The target was a RelA/SpoT domain-containing protein from Eubacteriales.

Target sequence: MGWKLPEYSKGQIINAGKKIKDTATSFEESKEALMIIDNWRASHAFPLQVIYCHLKRKYDKPNFIVAQRLKRLDSIVKKLEREPTMSLWTMQDLGGCRVVVPTINEVYDAAKKYKSSRVRHILKKECDYIQQPKRSGYRSYHLVYQYQSDTKETYNRNMLIEIQVRTHLQHLWATAVETMGLFTKQA

Starting minibinder sequence: MKYSEKEVELVLEALMKVLEGDGKEALKILDEFEKKVDKNGENELKVLAAFLKELVKQGITPEEDPVYYKGLDEAYNEIMEAYKKR

Here is the predicted structure of the unmutated complex.
């Protein structure tokens, strides 16, 4: 069996996220929480692959780049610790796809084209950070889909996949800001 | 040092030329950076250099995108500060 199934209830997942943030949590409780968190993380790999393959087919064009990432376990834990009100259950970036295109017009065309697709997935959130850049100058168009399938119903559970659509310049800036923080803080 | 002094100096010089509006000189410096940088290793300065090159090639000015240019000014100061600590 290659793909991990989601093995824990919503309540177990929420509780694991709370336990890993709590400084009073024992070592044994932390180990159990990490097992649950890692299963929830790993179970996003299949929905992520499905959406990634659809994006690859849909955007198989010169100068269009489609990539995917499953968030690392340590990054999930750090995010939960950094953001006290964040719930593991609603975390949107466990599985992420990126579509990098040459122009801003192509960003909007790509987002529109994907939203018009006849997929069973449910669009949960849409953010236009090109019109409303973040304070850092981060720009991208975000679509958050909840995975839905008639045949892989085990995954029909608030499994969110974030699709980020941006230009090459916007992607370079986003990467530079991330690495610049590493450059300055790691000194 | 994680980076050579020459690599940091070239990126800072290129960044200052971009901030000053001298895109042609910035591109020359960035070409020199590409020749000097270790092609086998990961180098955070490579990503910033690629951004600067693309920004200049697209002809984006401070008036057209003051948010990028404010961020570049902050990056200059942060790199300078980190370079002094090393």
């Amino acid at each position: 069996m290659g793909w991990k199934l989601p093995e824990y209830s919503k309540g177990q997942i929420i509780n694991a996220g709370k336990k890993i943030k709590d400084t009073a949590t024992s070592f044994e409780e932390s180990k159990e929480a990490l097992m649950i968190i890692d299963n929830w993380r790993a179970s996003h790999a299949f929905p992520l692959q499905v959406i990634y393959c659809h994006l690859k087919r849909k955007y198989d064009k010169p100068n269009f780049i489609v990539a995917q990432r499953l968030k690392r376990l340590d990054s999930i834990v750090k995010k939960l610790e950094r953001e006290p009100t964040m719930s593991l259950w609603t975390m949107q970036d466990l599985g992420g796809c990126r579509v990098v295109v040459p122009t801003i017009n192509e960003v909007y065309d790509a987002a529109k084209k994907y939203k018009s697709s006849r997929v069973r997935h449910i669009l949960k959130k849409e953010c236009d950070y090109i019109q409303q850049p973040k304070r850092s100058g981060y720009r991208s168009y975000h679509l958050v889909y909840q995975y839905q399938s008639d045949t892989k119903e085990t995954y029909n559970r608030n499994m969110l996949i974030e699709i980020q659509v941006r230009t090459h310049l916007q992607h370079l800036w986003a990467t530079a800001v991330e690495t610049m923080g590493l450059f300055t803080k790691q000194a | 040092m994680k980076y050579s002094e020459k690599e940091v100096e070239l990126v800072l010089e290129a960044l200052m030329k971009v901030l000053e509006g001298d895109g042609k000189e910035a591109l020359k410096i960035l070409d020199e950076f590409e020749k000097k940088v270790d092609k086998n290793g990961e180098n955070e300065l490579k990503v910033l250099a690629a951004f600067l090159k693309e920004l200049v090639k697209q002809g984006i000015t401070p008036e057209e995108d003051p948010v990028y240019y404010k961020g570049l000014d902050e990056a200059y100061n942060e790199i300078m500060e980190a370079y002094k600590k090393r």

Every structure and binding effect described here came from computation, and none was measured.

## Round 1: positions 47 and 60

Applied to the starting binder, our first template, glutamate in place of Val47 and methionine in place of Ile60 were predicted to be highly detrimental to binding. Val47, on helix 3, had rested against the target's Thr175 and Ala176, while Ile60, in a loop, had only grazed its Leu169. The variant could not be placed with confidence. Burying a charge where valine had sat was a plausible cause, though the substitutions were not tested separately. We kept the template.

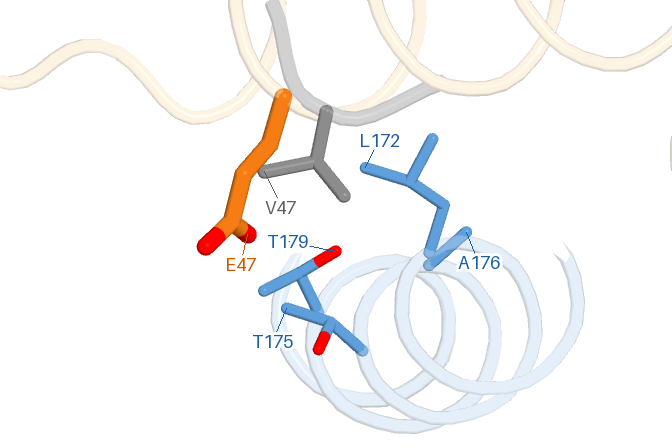
Glutamate in place of Val47, with the variant laid onto the earlier pose, showing the old side chain in gray, the new in orange, and target residues Leu172, Thr175, Ala176 and Thr179 in blue. Here and below, any dashes link polar atoms that lie close in one sampled model; the description keeps to bonds found in a majority of the models.

## Round 2: positions 44 and 78

With serine in place of Glu44 and glutamine in place of Glu78, the complex showed improved predicted binding. Serine kept position 44's contact with the target's Thr179. On helix 4, Glu78 had lacked a steady partner, but glutamine lay against the target's Leu182 and hydrogen-bonded to its Phe183 backbone. Unlike a carboxylate, an amide can donate a hydrogen bond, which may have helped. Although binder Tyr68 lost its hydrogen bond to target Arg139, this variant became the template.

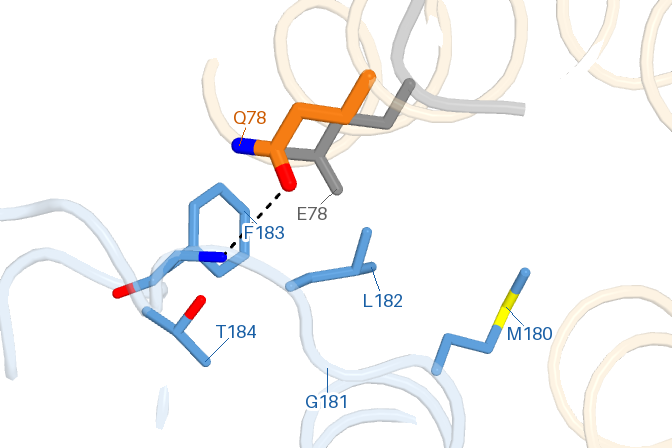
Glutamine in place of Glu78, beside target residues Met180 through Thr184.

## Round 3: positions 33, 50 and 61

Next came tyrosine in place of Phe33, glycine in place of Ala50 and aspartate in place of Thr61, and the predicted verdict was a much poorer binder. Positions 33 and 61 made no steady target contact before or after. Ala50 had sat against the target's Leu172, which glycine hardly reached. Binder Val67 gained contact with target Gly137, but Tyr68 left target Leu169 and Gln78 lost its backbone hydrogen bond. Glycine both removes a methyl group and tends to loosen helices, making it a reasonable suspect.

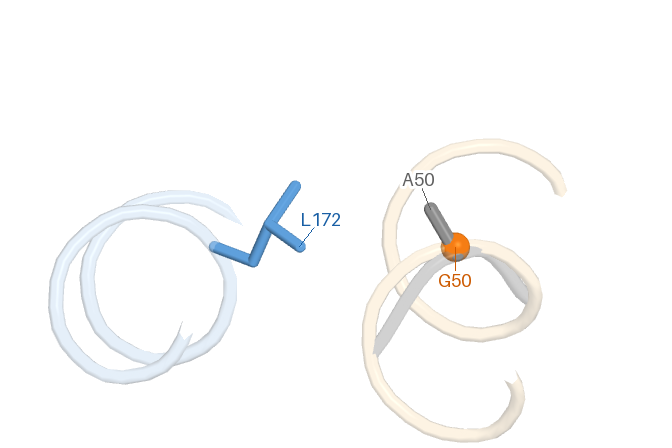
Glycine in place of Ala50, next to the target's Leu172.

## Round 4: positions 50 and 51

Glycine in place of Ala50, now paired with tyrosine in place of Phe51, sharply weakened modelled binding. Tyrosine kept the phenylalanine's contacts with the target's Leu169, Leu172 and Trp173, and added Ala176. But glycine again fell short of Leu172, and binder Val47 lost that partner too. Two setbacks now shared Gly50, which strengthened our suspicion, though a hydroxyl in this nonpolar patch might also have been costly. Neither round changed the template.

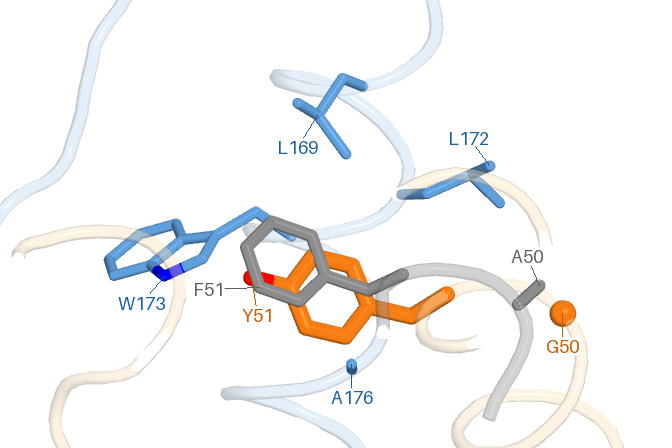
Tyrosine in place of Phe51 and glycine in place of Ala50, with the target's Leu169, Leu172, Trp173 and Ala176.

## Round 5: positions 47, 58 and 72

With isoleucine in place of Val47, tyrosine in place of Gln58 and tryptophan in place of Leu72, predicted binding worsened greatly. In the template, Val47 had nestled among the target's Leu172, Thr175 and Ala176, Gln58 had brushed its Leu169, and Leu72 had leaned on its Trp173. All three replacements were larger, so crowding was one possibility, but there was no reliable pose in which to check. We set the variant aside.

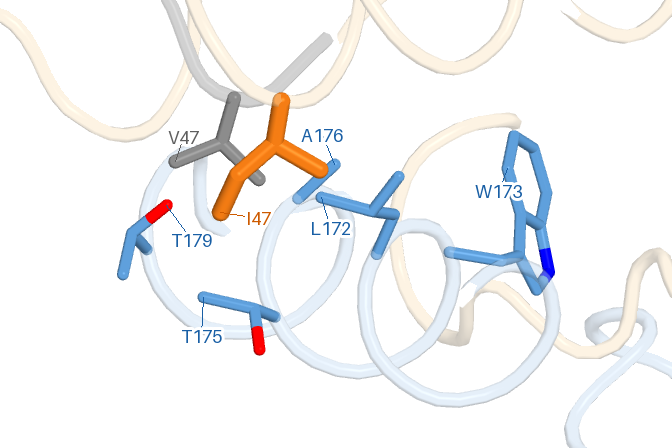
Isoleucine in place of Val47, with the variant laid onto the earlier pose near the target's Leu172, Trp173, Thr175, Ala176 and Thr179.

## Round 6: positions 65 and 74

Glutamine in place of Asp65 and leucine in place of Glu74 were predicted to be detrimental to binding. Asp65, in the loop before helix 4, had formed a salt bridge with the target's Arg139, and glutamine offered only a hydrogen bond. Leucine touched the target's Phe183, as glutamate had. Some contacts appeared elsewhere, but binder Tyr68 and Leu72 came away from target Arg139 and Trp173, respectively. Losing the charge pair probably contributed, and the template stayed.

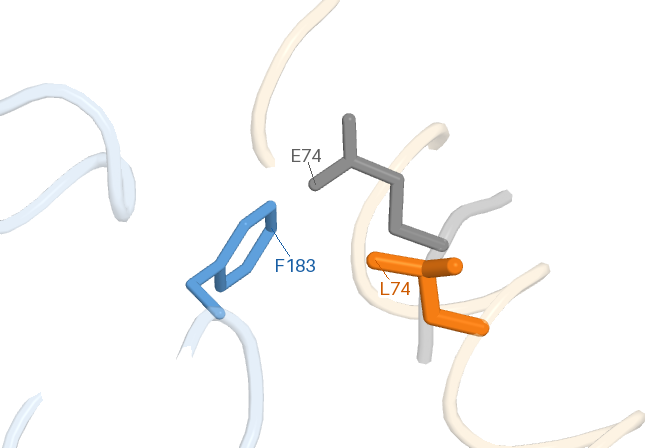
Leucine in place of Glu74, beside the target's Phe183.

## Round 7: positions 65, 72 and 74

Following the substitutions of asparagine in place of Asp65, valine in place of Leu72 and lysine in place of Glu74, modelled binding was severely impaired. Asparagine scarcely met the target's Arg139, and the shorter valine had no steady hold on its Trp173. Lysine reached the target's Leu182 as well as Phe183, but several helix 3 contacts slipped. Again the salt bridge had gone, which suggested that it mattered, although both rounds had also replaced Glu74. We kept the template.

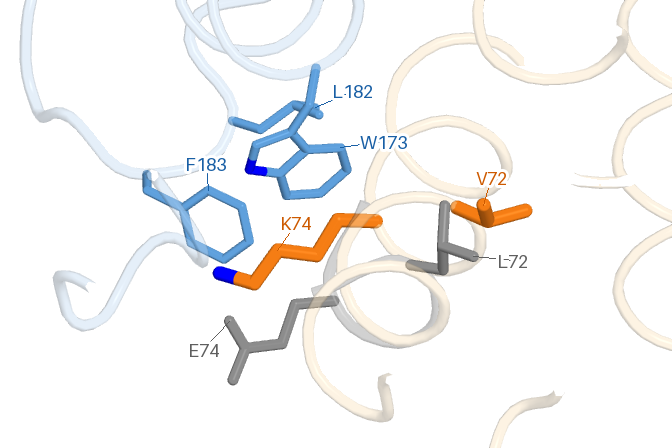
Lysine in place of Glu74 and valine in place of Leu72, with the target's Trp173, Leu182 and Phe183.

## Round 8: positions 60 and 72

For leucine in place of Ile60 with phenylalanine in place of Leu72, the computed verdict was a far weaker binder. Ile60 had been marginal at the target's Leu169, whereas Leu72 had pressed on its Trp173. No dependable pose emerged. As in round 5, an aromatic ring may have been too bulky at position 72, though Ile60 might have mattered to the binder's own fold. Neither substitution was retained.

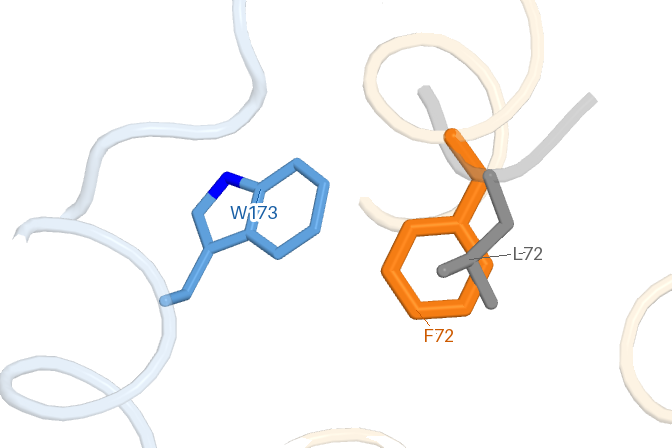
Phenylalanine in place of Leu72, with the target's Trp173.

## Round 9: positions 67 and 75

Leucine in place of Val67 and isoleucine in place of Ala75, both on helix 4, strengthened predicted binding. Valine had only skimmed the target's Gly137 and Arg139, while leucine settled against Pro133 and Gly137 in that loop. Position 75 traded the target's Leu182 for Trp173 and Met180, and binder Tyr3 and Ile79 both gained target Phe183. The added hydrophobic packing apparently outweighed some losses, including Gln78's backbone hydrogen bond. This became the template.

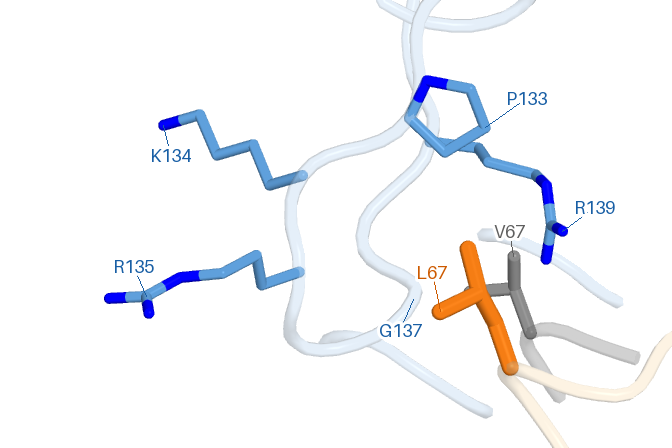
Leucine in place of Val67, beside the target's Pro133, Lys134, Arg135, Gly137 and Arg139.

## Round 10: positions 1, 25 and 48

With tryptophan in place of Met1, lysine in place of Glu25 and threonine in place of Leu48, predicted binding improved. Methionine had just brushed the target's Gln186. The broad tryptophan ring lay on target Ala187, and binder Tyr3 gained a hydrogen bond to Gln186. Position 25 remained without a steady partner, and threonine largely gave up leucine's contact with target Met180. The better-seated N-terminus seemed the likeliest explanation, and all three substitutions entered the template together.

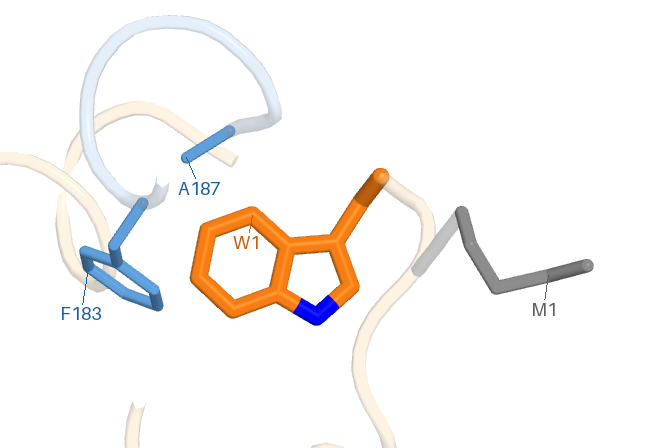
Tryptophan in place of Met1, with the old binder laid onto the new pose near the target's Phe183 and Ala187.

## Round 11: positions 67, 68 and 72

Phenylalanine in place of Leu67, isoleucine in place of Tyr68 and arginine in place of Leu72 were predicted to be very damaging to binding. Leu67 had covered the target's Pro133 and Gly137, Tyr68 had spanned its Arg139, Leu169 and Trp173, and Leu72 had also met Trp173. The variant had no trustworthy pose. Removing that spanning ring while adding a charge nearby could have undone this face of helix 4. The template stood.

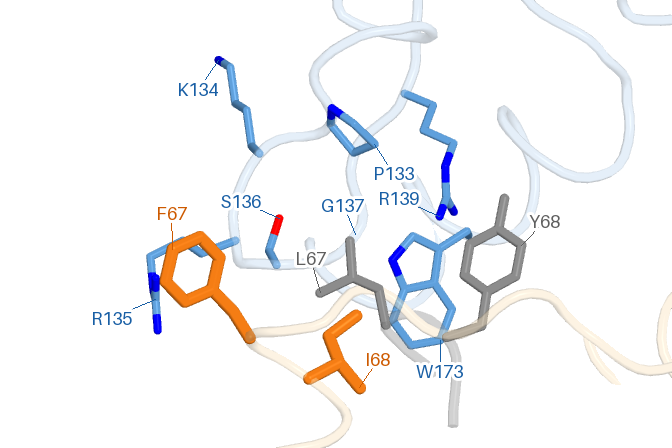
Phenylalanine in place of Leu67 and isoleucine in place of Tyr68, with the variant laid onto the earlier pose near target residues Pro133 through Gly137, Arg139 and Trp173.

## Round 12: positions 3 and 79

With phenylalanine in place of Tyr3 and valine in place of Ile79, the complex showed essentially unchanged modelled binding. Phenylalanine lost the hydrogen bond to the target's Gln186, but still lay against that residue and Phe183, and added Ala187. Valine, like isoleucine, touched the target's Met180 and Phe183. Packing thus seemed more important here than the hydroxyl. With nothing gained, we kept the template.

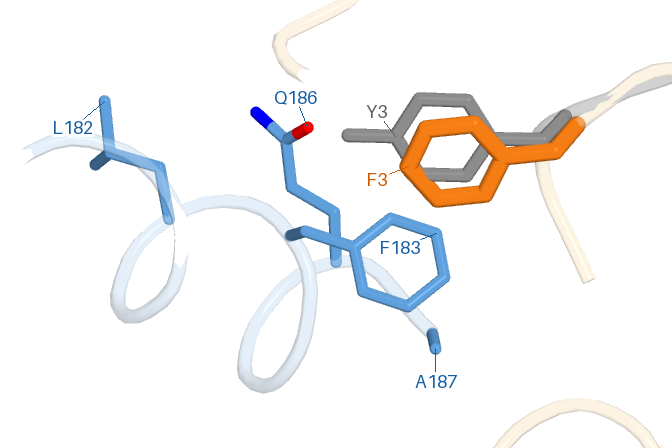
Phenylalanine in place of Tyr3, with the target's Leu182, Phe183, Gln186 and Ala187.

## Round 13: positions 2, 50 and 67

We then had isoleucine in place of Lys2, leucine in place of Ala50 and isoleucine in place of Leu67, and the predicted verdict was a roughly equivalent binder. Position 2 still touched the target's Gln186, and position 50 its Leu172. Ile67 kept target Pro133 but lost Gly137. Position 50 evidently had room for a larger side chain, in keeping with a preference for some nonpolar bulk over glycine. The template was unchanged.

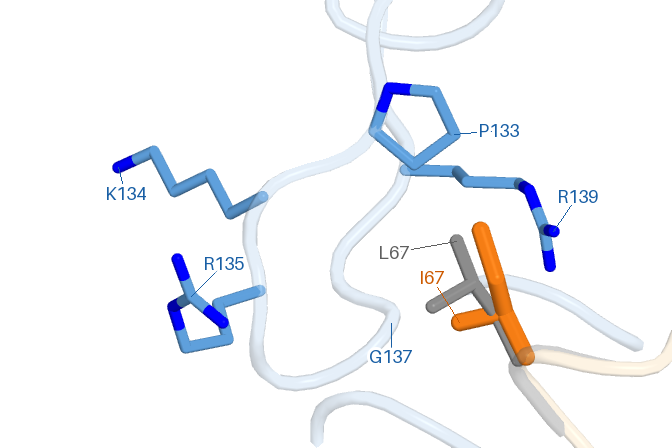
Isoleucine in place of Leu67, beside the target's Pro133, Lys134, Arg135, Gly137 and Arg139.

## Round 14: positions 67 and 72

Isoleucine in place of both Leu67 and Leu72 left computed binding about where it was. Ile67 again held only the target's Pro133, and Ile72 barely reached its Trp173. That tempered the lesson of round 7, since a looser contact with Trp173 was tolerable here. Position 72 may simply have suited a leucine-sized aliphatic side chain. We stayed with the template.

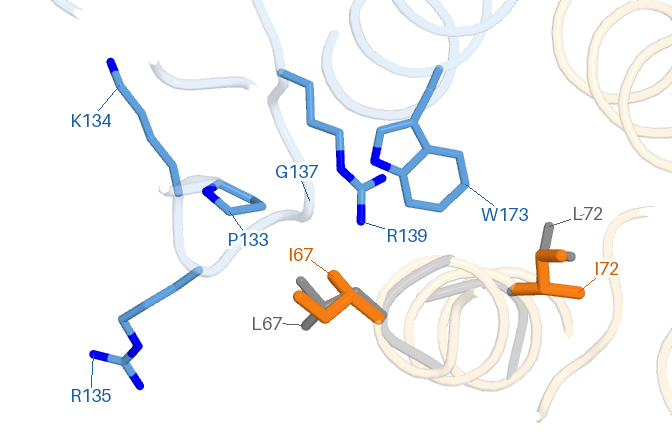
Isoleucine in place of Leu67 and Leu72, with the target's Pro133, Lys134, Arg135, Gly137, Arg139 and Trp173.

## Round 15: positions 45 and 54

With valine in place of Leu45 and asparagine in place of Glu54, predicted binding deteriorated steeply. Leu45 had contacted the target's Phe183, and Glu54 had lain along its His168 and Leu169. No convincing pose remained. Both replacements were shorter and less favorable to helices, so lost reach or a weakened helix 3 could have been responsible.

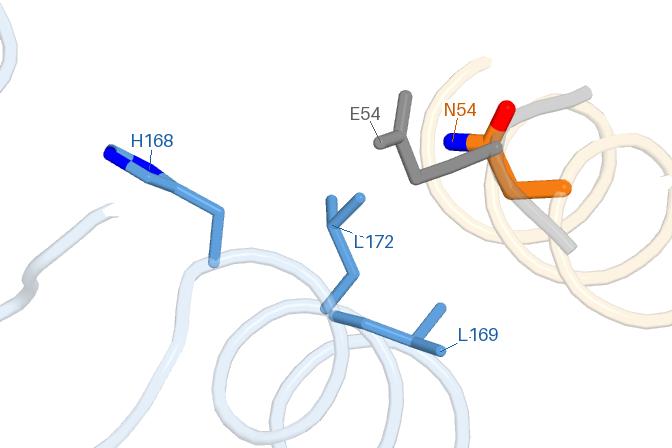
Asparagine in place of Glu54, with the target's His168, Leu169 and Leu172.

The best design was therefore the template from round 10, carrying Trp1, Lys25, Ser44, Thr48, Leu67, Ile75 and Gln78. It was predicted to bind far better than the starting binder, with a confidently modelled interface.

Final sequence: WKYSEKEVELVLEALMKVLEGDGKKALKILDEFEKKVDKNGENSLKVTAAFLKELVKQGITPEEDPLYYKGLDEIYNQIMEAYKKR

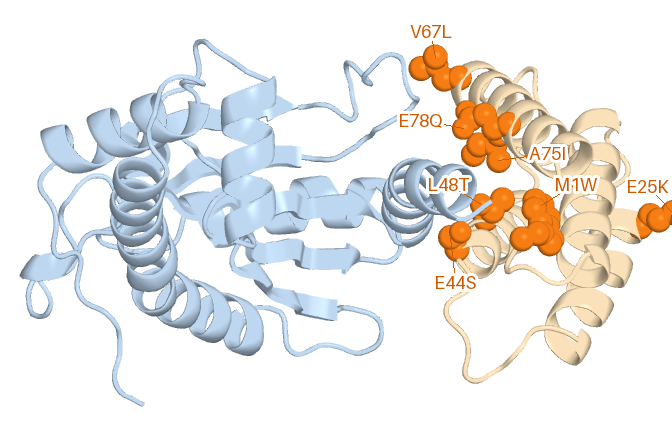
The whole final complex, with the target pale blue, the binder pale orange, and side chains that differ from the start as orange spheres.

So what did this target want? The predictions favored mostly nonpolar coverage of its helical surface from Leu169 to Phe183. On binder helix 3, that meant leucine at 45, compact valine at 47, alanine or leucine at 50 and phenylalanine at 51, flanked by Ser44 and Glu54. On helix 4, it meant Tyr68, medium-sized aliphatic residues at 67, 72, 75 and 79, and a neutral amide at 78. At the edges, they favored aspartate at 65 to pair with the target's Arg139, and aromatic rings at binder positions 1 and 3 near the target's Phe183, Gln186 and Ala187.

They argued against glutamate or extra bulk at binder position 47, glycine at 50, a neutral residue at 65, aromatic rings, arginine or valine at 72, and shorter side chains at 45 and 54. Because every substitution came with others, each preference remained an inference.